The target is the phosphonate C-P lyase system protein PhnH from Acidithiobacillus.

Target sequence: MMTLDGQRTFRMLLEAMSCPGQHMTLPDSAEESPFRPACTAIIHTLLDADTPVALAHPDAAAEHWLRTRCYALVVPPKDAVFAVATDWPWEEHVFPIGTEEEPENSATLIIEIPTLQGGPNLILRGPGIQSTRTIAPEIGAGFLPFSQHNHALYPRGIDLILCSGRDFLCLPRTTEIEEA

Starting binder sequence: MSREEELKKKLEEAKEFNTEGLKELNFTDEEIEKRFELFGEPDFSDDHVDKIETHFVFIEVLLRRLR

Computed backbone of the complex, before any changes:
Amino acid sequence: MMTLDGQRTFRMLLEAMSCPGQHMTLPDSAEESPFRPACTAIIHTLLDADTPVALAHPDAAAEHWLRTRCYALVVPPKDAVFAVATDWPWEEHVFPIGTEEEPENSATLIIEIPTLQGGPNLILRGPGIQSTRTIAPEIGAGFLPFSQHNHALYPRGIDLILCSGRDFLCLPRTTEIEEA
Amino acid sequence: MSREEELKKKLEEAKEFNTEGLKELNFTDEEIEKRFELFGEPDFSDDHVDKIETHFVFIEVLLRRLR
Repeated sequence: MMTLDGQRTFRMLLEAMSCPGQHMTLPDSAEESPFRPACTAIIHTLLDADTPVALAHPDAAAEHWLRTRCYALVVPPKDAVFAVATDWPWEEHVFPIGTEEEPENSATLIIEIPTLQGGPNLILRGPGIQSTRTIAPEIGAGFLPFSQHNHALYPRGIDLILCSGRDFLCLPRTTEIEEA
Repeated sequence: MSREEELKKKLEEAKEFNTEGLKELNFTDEEIEKRFELFGEPDFSDDHVDKIETHFVFIEVLLRRLR
């Protein structure tokens, strides 16, 4: 059963996935967590005892927290329904991308980045975007090739939740991303 | 059944599933309708409908986690 805070966060996640690149802000949190407030709240909302989750990089404290506070089933990246990362080397991991018949059997990546603004400008197009939308997340050089490859896998692929502090935005596989 | 009719049926099934899940989470009819309005009318090209369907599939994954 999801708490009232979980229901609020889930509504914001649905809005953010429906409006790719739209910045969302969650309340601050006093919870002791290896992650910042938005990532922490999203993890609590999406993960439970039956949810396979992977850490992109080994982290015993984060794994312990996931097991004891979220009751999550920690698995290797290849088996993940959700993956959590705080420093993402785009080419080093294989996550489930689904099949043509069941594209939903794919991973959702929750990635903490230094900031949602201050990187190069990126132009977004696709479902949920009226014309274009500009974002400037501080991600790193490998992101754009990854996102373009991921978009080309359609209907297969993975979906992204980018977090920084109290803020997040979503980039589903259906969003086309170009450098401005 | 024509290609277009087949794609419309897929879209309606995805909308029905999403609507049902959102109502179980106490979303209002207005919130649900507003969500679908963001996508506009599909042009029923294979690519467009498949992209909309995949977007709904991701939402289905989130809804299944919470139902």

Nothing here was measured; all structures and effects on binding are model predictions.

## Trial 1

In the Phe27Tyr variant, the predicted interaction with the target is essentially preserved. The replacement adds a hydroxyl to an aromatic ring in a binder loop. Neither sequence is placed reliably on the target, so no contacts can be compared. The starting design remains the parent, meaning the best design so far.

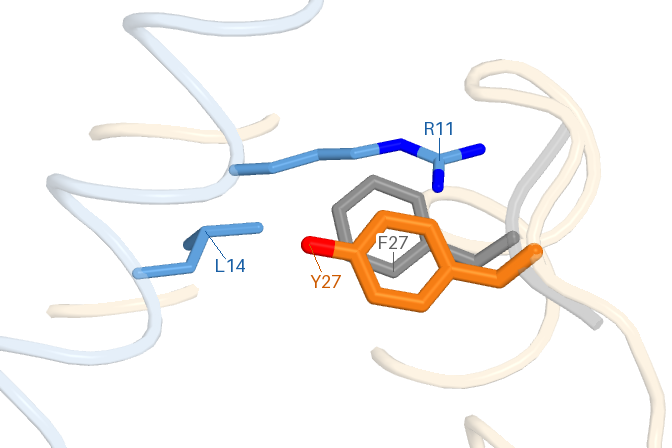
Phe27Tyr near target Arg11 and Leu14, with the old side chain gray, the new one orange and target residues blue. Only one of the repeated predictions is pictured each time, with dashes for its possible hydrogen bonds; the description keeps to bonds found in a majority of the models.

## Trial 2

Asp47Lys + Lys51Leu + Arg65Lys is probably indistinguishable from the parent in predicted binding. Within binder helix 3, these replacements reverse one charge, remove another and exchange two basic residues. The binding mode remains unresolved, and the set is not kept.

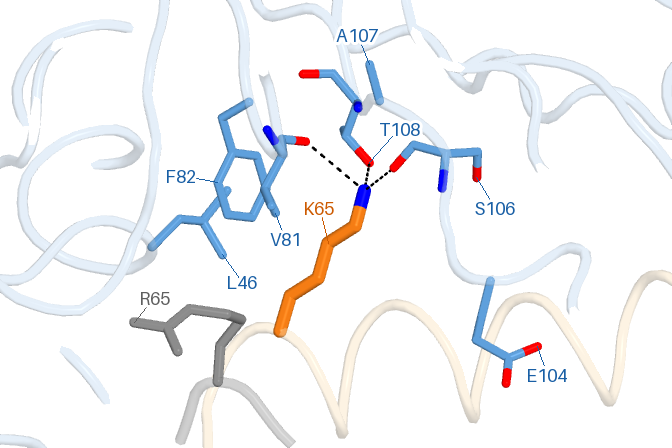
Arg65Lys near target Leu46, Val81, Phe82 and Glu104.

## Trial 3

Relative to the parent, Phe27Glu + Lys51Tyr + Val57Asn seems to disfavor complex formation in the model. A loop aromatic becomes acidic, while helix 3 gains a ring and exchanges valine for a polar amide. Lost hydrophobic surface may contribute, but there are no dependable contacts to check this against.

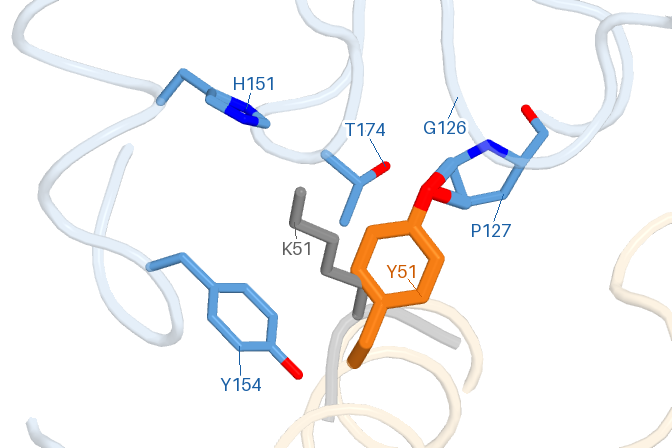
Lys51Tyr near target Pro127, His151, Tyr154 and Thr174.

## Trial 4

Carrying Glu31Leu + Phe58His + Leu62Ile, the binder is predicted to interact more weakly than the parent. Helix 2 loses a charge, and helix 3 receives a more polar ring and a β-branched side chain. With no trustworthy complex, the loss cannot be traced to any of the three.

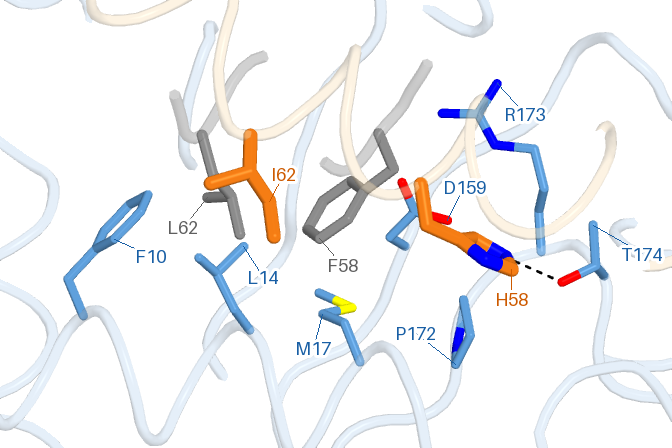
Phe58His + Leu62Ile near target Phe10, Leu14, Met17, Asp159 and Arg173.

## Trial 5

When Leu38Gln + Lys51Met + Arg65Asp is introduced, predicted affinity falls. The set makes a helix 2 leucine polar and, in helix 3, removes one positive charge and reverses another. The binder's placement is still uncertain, leaving the decline unexplained.

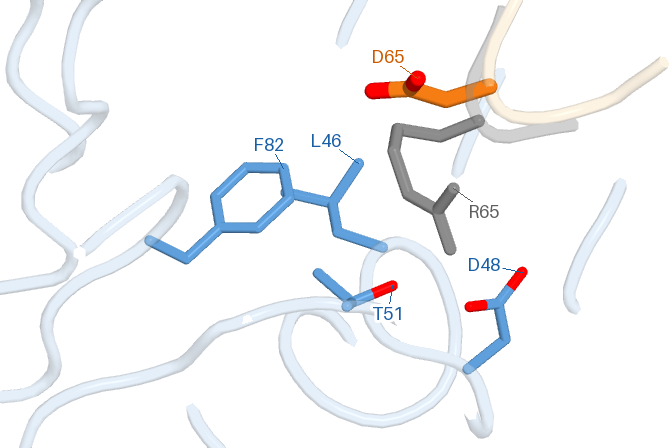
Arg65Asp near target Leu46, Asp48, Thr51 and Phe82.

## Trial 6

Following Phe27Ile, the binder is expected to bind more weakly. No reliable contacts are available, but tyrosine was tolerated at this loop position, which suggests that an aromatic ring suits it better than a branched aliphatic group.

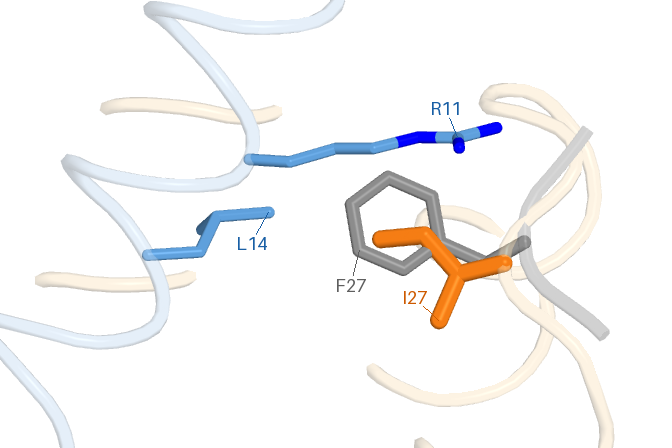
Phe27Ile near target Arg11 and Leu14.

## Trial 7

In the Asp47Lys + Lys51Leu + Phe58Leu variant, the predicted interaction is strengthened, and a well-defined complex emerges. Binder Lys47 lies against target Tyr154 and forms a backbone hydrogen bond with it. Leu51 meets target Pro127, Tyr154 and Thr174, a largely nonpolar patch that plausibly suits leucine better than a charged lysine. Leu58 rests against target Asp159, Pro172 and Arg173.

The first two replacements gave no gain alongside Arg65Lys in trial 2. This points toward Phe58Leu, although position 65 also differs and the three may act together. The variant becomes the parent.

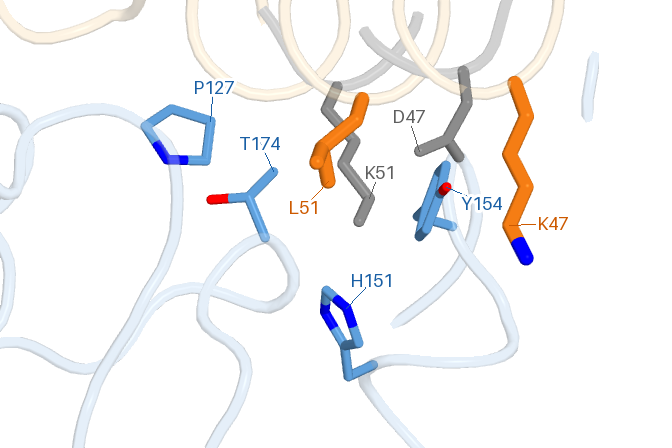
Lys51Leu + Asp47Lys near target Pro127, His151, Tyr154 and Thr174.

## Trial 8

Lys47Leu is probably looser than the parent, according to the prediction. The parent's lysine contacts target Tyr154, whereas the variant has no reliable placement. Leucine retains a backbone able to hydrogen-bond, so the lysine's reach or charge may matter at this helix 3 position.

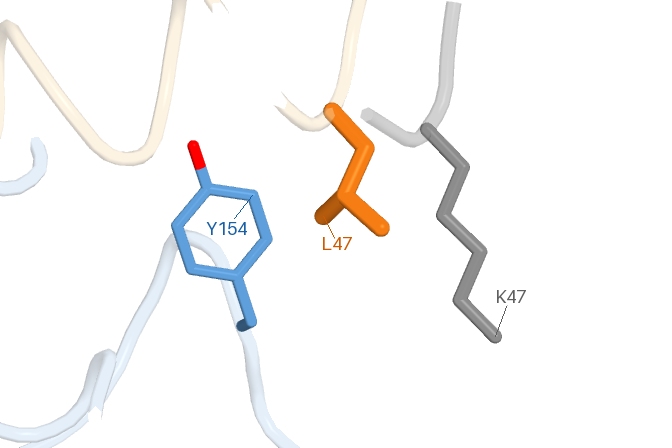
Lys47Leu near target Tyr154.

## Trial 9

Relative to the parent, Phe27Tyr + Leu38Arg + His55Leu strongly disfavors the modelled complex, whose geometry becomes uncertain. In the parent, binder Phe27 touches target Arg11 and Leu14. Leu38 lies against target Gly128 and Gln130, with a backbone-to-backbone hydrogen bond to Gly128. His55 sits among target Ser18, Pro20, Pro127 and Thr174, and hydrogen-bonds to Thr174 and the backbones of Met17 and Ser18.

Leucine cannot supply those side-chain bonds, and arginine adds bulk and charge beside a target loop. Either could be costly, but the trial does not separate the three replacements.

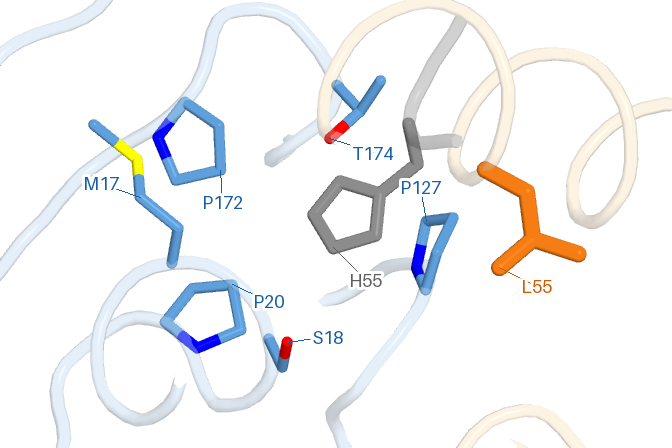
His55Leu near target Met17, Ser18, Pro20, Pro127 and Thr174.

## Trial 10

Carrying Leu25Ile + Phe39Val, the binder forms a weaker predicted interaction than the parent and loses its defined placement. In the parent, Leu25 in helix 1 contacts target Phe10 and makes a backbone hydrogen bond to Arg11. Phe39 in helix 2 covers target Ser18 and Gly128. Both new residues are β-branched, which is less favorable in helices, and valine probably cannot span the surface that the ring covered.

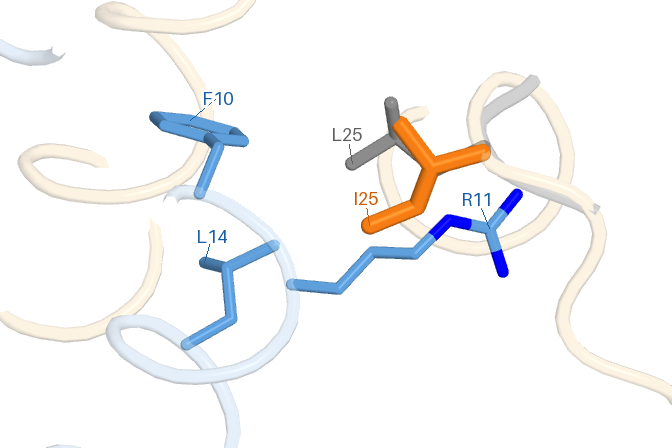
Leu25Ile, laid onto the parent's pose, near target Phe10, Arg11 and Leu14.

## Trial 11

When Phe39Pro + Val61Met + Leu63Asn is introduced, predicted affinity falls sharply, and no dependable complex remains. In the parent, Phe39 contacts target Ser18 and Gly128, Val61 contacts target Glu104, and Leu63 contacts target Leu14. Proline removes the ring and may distort helix 2, methionine demands more room, and asparagine puts a polar group beside a target leucine. Their separate costs are unknown.

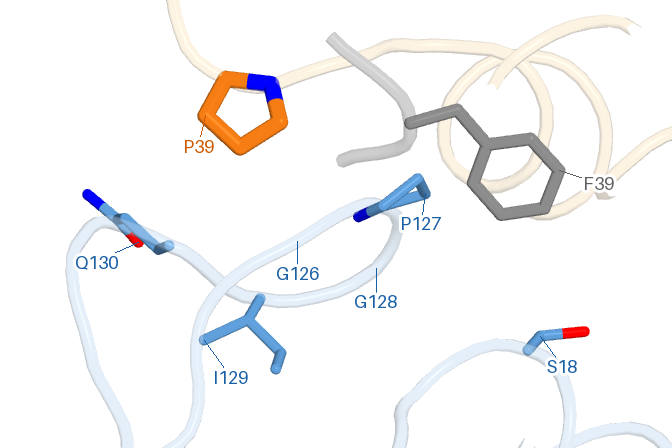
Phe39Pro, laid onto the parent's pose, near target Ser18, Pro127, Gly128 and Gln130.

## Trial 12

Following Phe27Tyr + Glu53Ile, the binder is predicted to bind more strongly. Tyr27 keeps the phenylalanine's contact with target Arg11 but not with Leu14. Position 53, in helix 3, makes no persistent target contact as either residue. Elsewhere, binder Arg35 gains a hydrogen bond to the backbone of target Leu14, and binder Leu62 loses contact with target Phe10.

The benefit may be indirect, and neither replacement is tested alone on this parent. Both are carried forward.

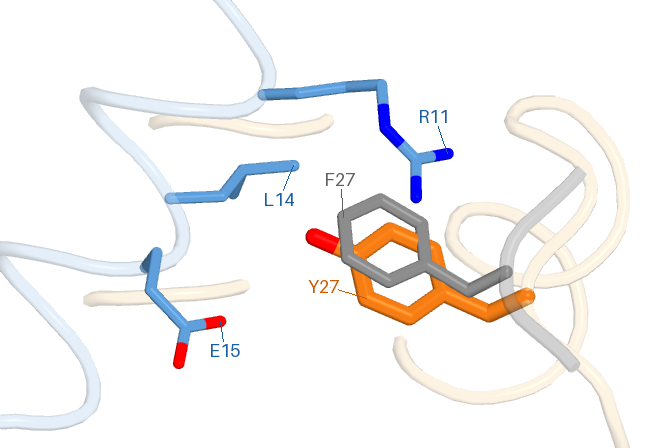
Phe27Tyr near target Arg11, Leu14 and Glu15.

## Trial 13

In the Leu63Val variant, the predicted interaction is greatly weakened. Valine retains the contact with target Leu14 and adds Phe10, and other gains include a salt bridge from binder Glu31 to target Arg11. However, binder Leu38 loses its backbone hydrogen bond to target Gly128, and binder Ile59 separates from target Met17. The shorter side chain may shift how helix 3 sits, at a cost that the new contacts do not offset.

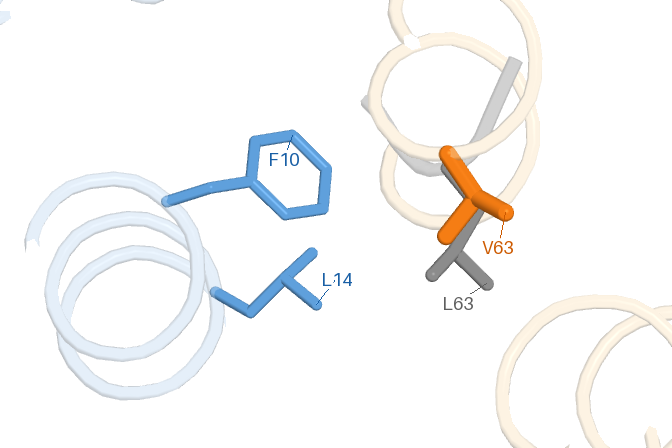
Leu63Val near target Phe10 and Leu14.

## Trial 14

Leu25Met is probably much looser than the parent in the model. Methionine preserves both the contact with target Phe10 and the backbone hydrogen bond to target Arg11, so local contacts do not explain the result. Binder Glu31, Phe39 and His55 gain contacts, but the Leu38 bond to target Gly128 and the Ile59 contact with target Met17 again disappear. Leucine's shape may help hold the wider interface in register.

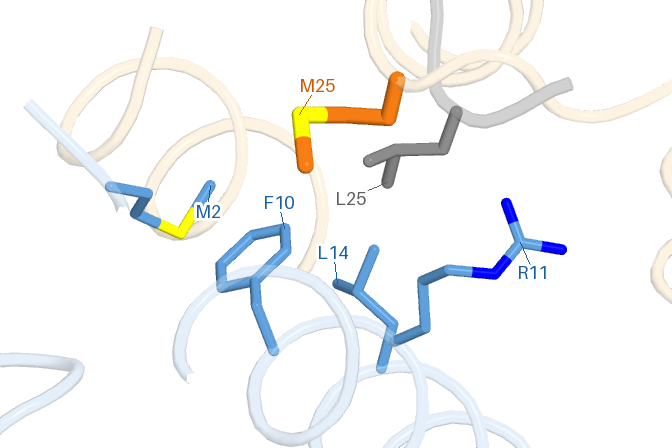
Leu25Met near target Met2, Phe10, Arg11 and Leu14.

## Trial 15

Relative to the parent, Leu38Val seems to disfavor formation of the predicted complex. Valine still touches target Gly128 and adds Cys19, but the backbone hydrogen bond to Gly128 is gone. Binder Phe39 and Ile52 gain contact with target Pro127, and His55 with target Pro172, without making up the loss. Branching near the backbone may disturb the geometry that this bond needs.

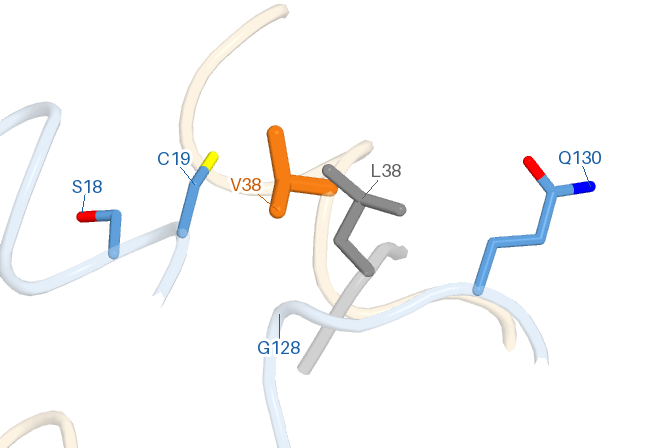
Leu38Val near target Ser18, Cys19, Gly128 and Gln130.

## Trial 16

Carrying Leu66Asn, the binder forms a stronger predicted interaction than the parent. The leucine, in the C-terminal loop, touched target Phe10, whereas asparagine has no lasting target contact. Binder Leu62 now regains Phe10, and Tyr27 meets target Glu15 and hydrogen-bonds to it, although His55 loses its bond to the backbone of target Met17. A smaller, polar residue may leave room for helix 3 to settle against Phe10. The replacement is kept.

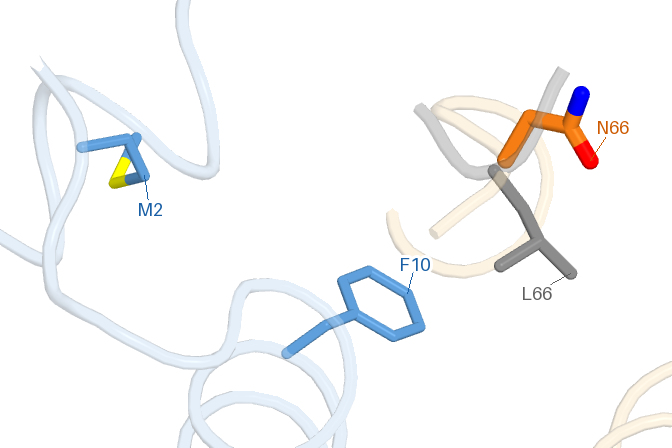
Leu66Asn near target Met2 and Phe10.

## Final design and target preferences

The best design carries Phe27Tyr + Asp47Lys + Lys51Leu + Glu53Ile + Phe58Leu + Leu66Asn and is predicted to bind far better than the start, through a well-defined interface.

Final binder sequence: MSREEELKKKLEEAKEFNTEGLKELNYTDEEIEKRFELFGEPDFSDKHVDLIITHFVLIEVLLRRNR

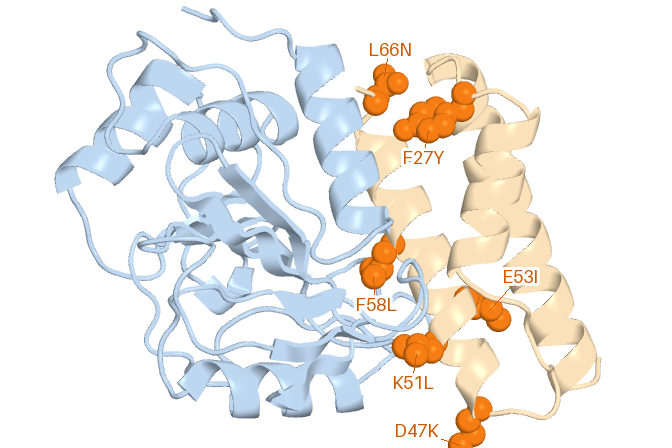
The whole final complex, with the target pale blue, the binder pale orange and side chains that differ from the start shown as orange spheres.

The predictions favor nonpolar side chains along binder helix 3. Leu51 meets the target patch around Pro127 and Tyr154, and Leu58 lies against target Asp159 and Arg173. Binder Ile59, Leu62 and Leu63 together cover target Phe10, Leu14 and Met17, with Leu25 joining them at Phe10. In helix 2, Leu38 and Phe39 lie against target Gly128, where the Leu38 backbone bond is a feature of the favored complexes.

Polar groups complete the modelled interface. Binder His55 hydrogen-bonds to target Ser18 and Thr174, Tyr27 and Arg35 engage target Glu15, and Arg67 pairs with target Asp48. Asparagine is preferred to leucine at binder position 66. Lysine was preferred to leucine at 47, although it has no steady contact in the final complex.

The predictions disfavor valine at binder positions 38 and 63, methionine at 25 and, on the starting design, isoleucine at 27. Replacing Phe39 or His55 also looks risky, though both were changed only in combinations. Even conservative hydrophobic replacements are poorly tolerated when the bond to target Gly128 is lost, despite the contacts they add elsewhere.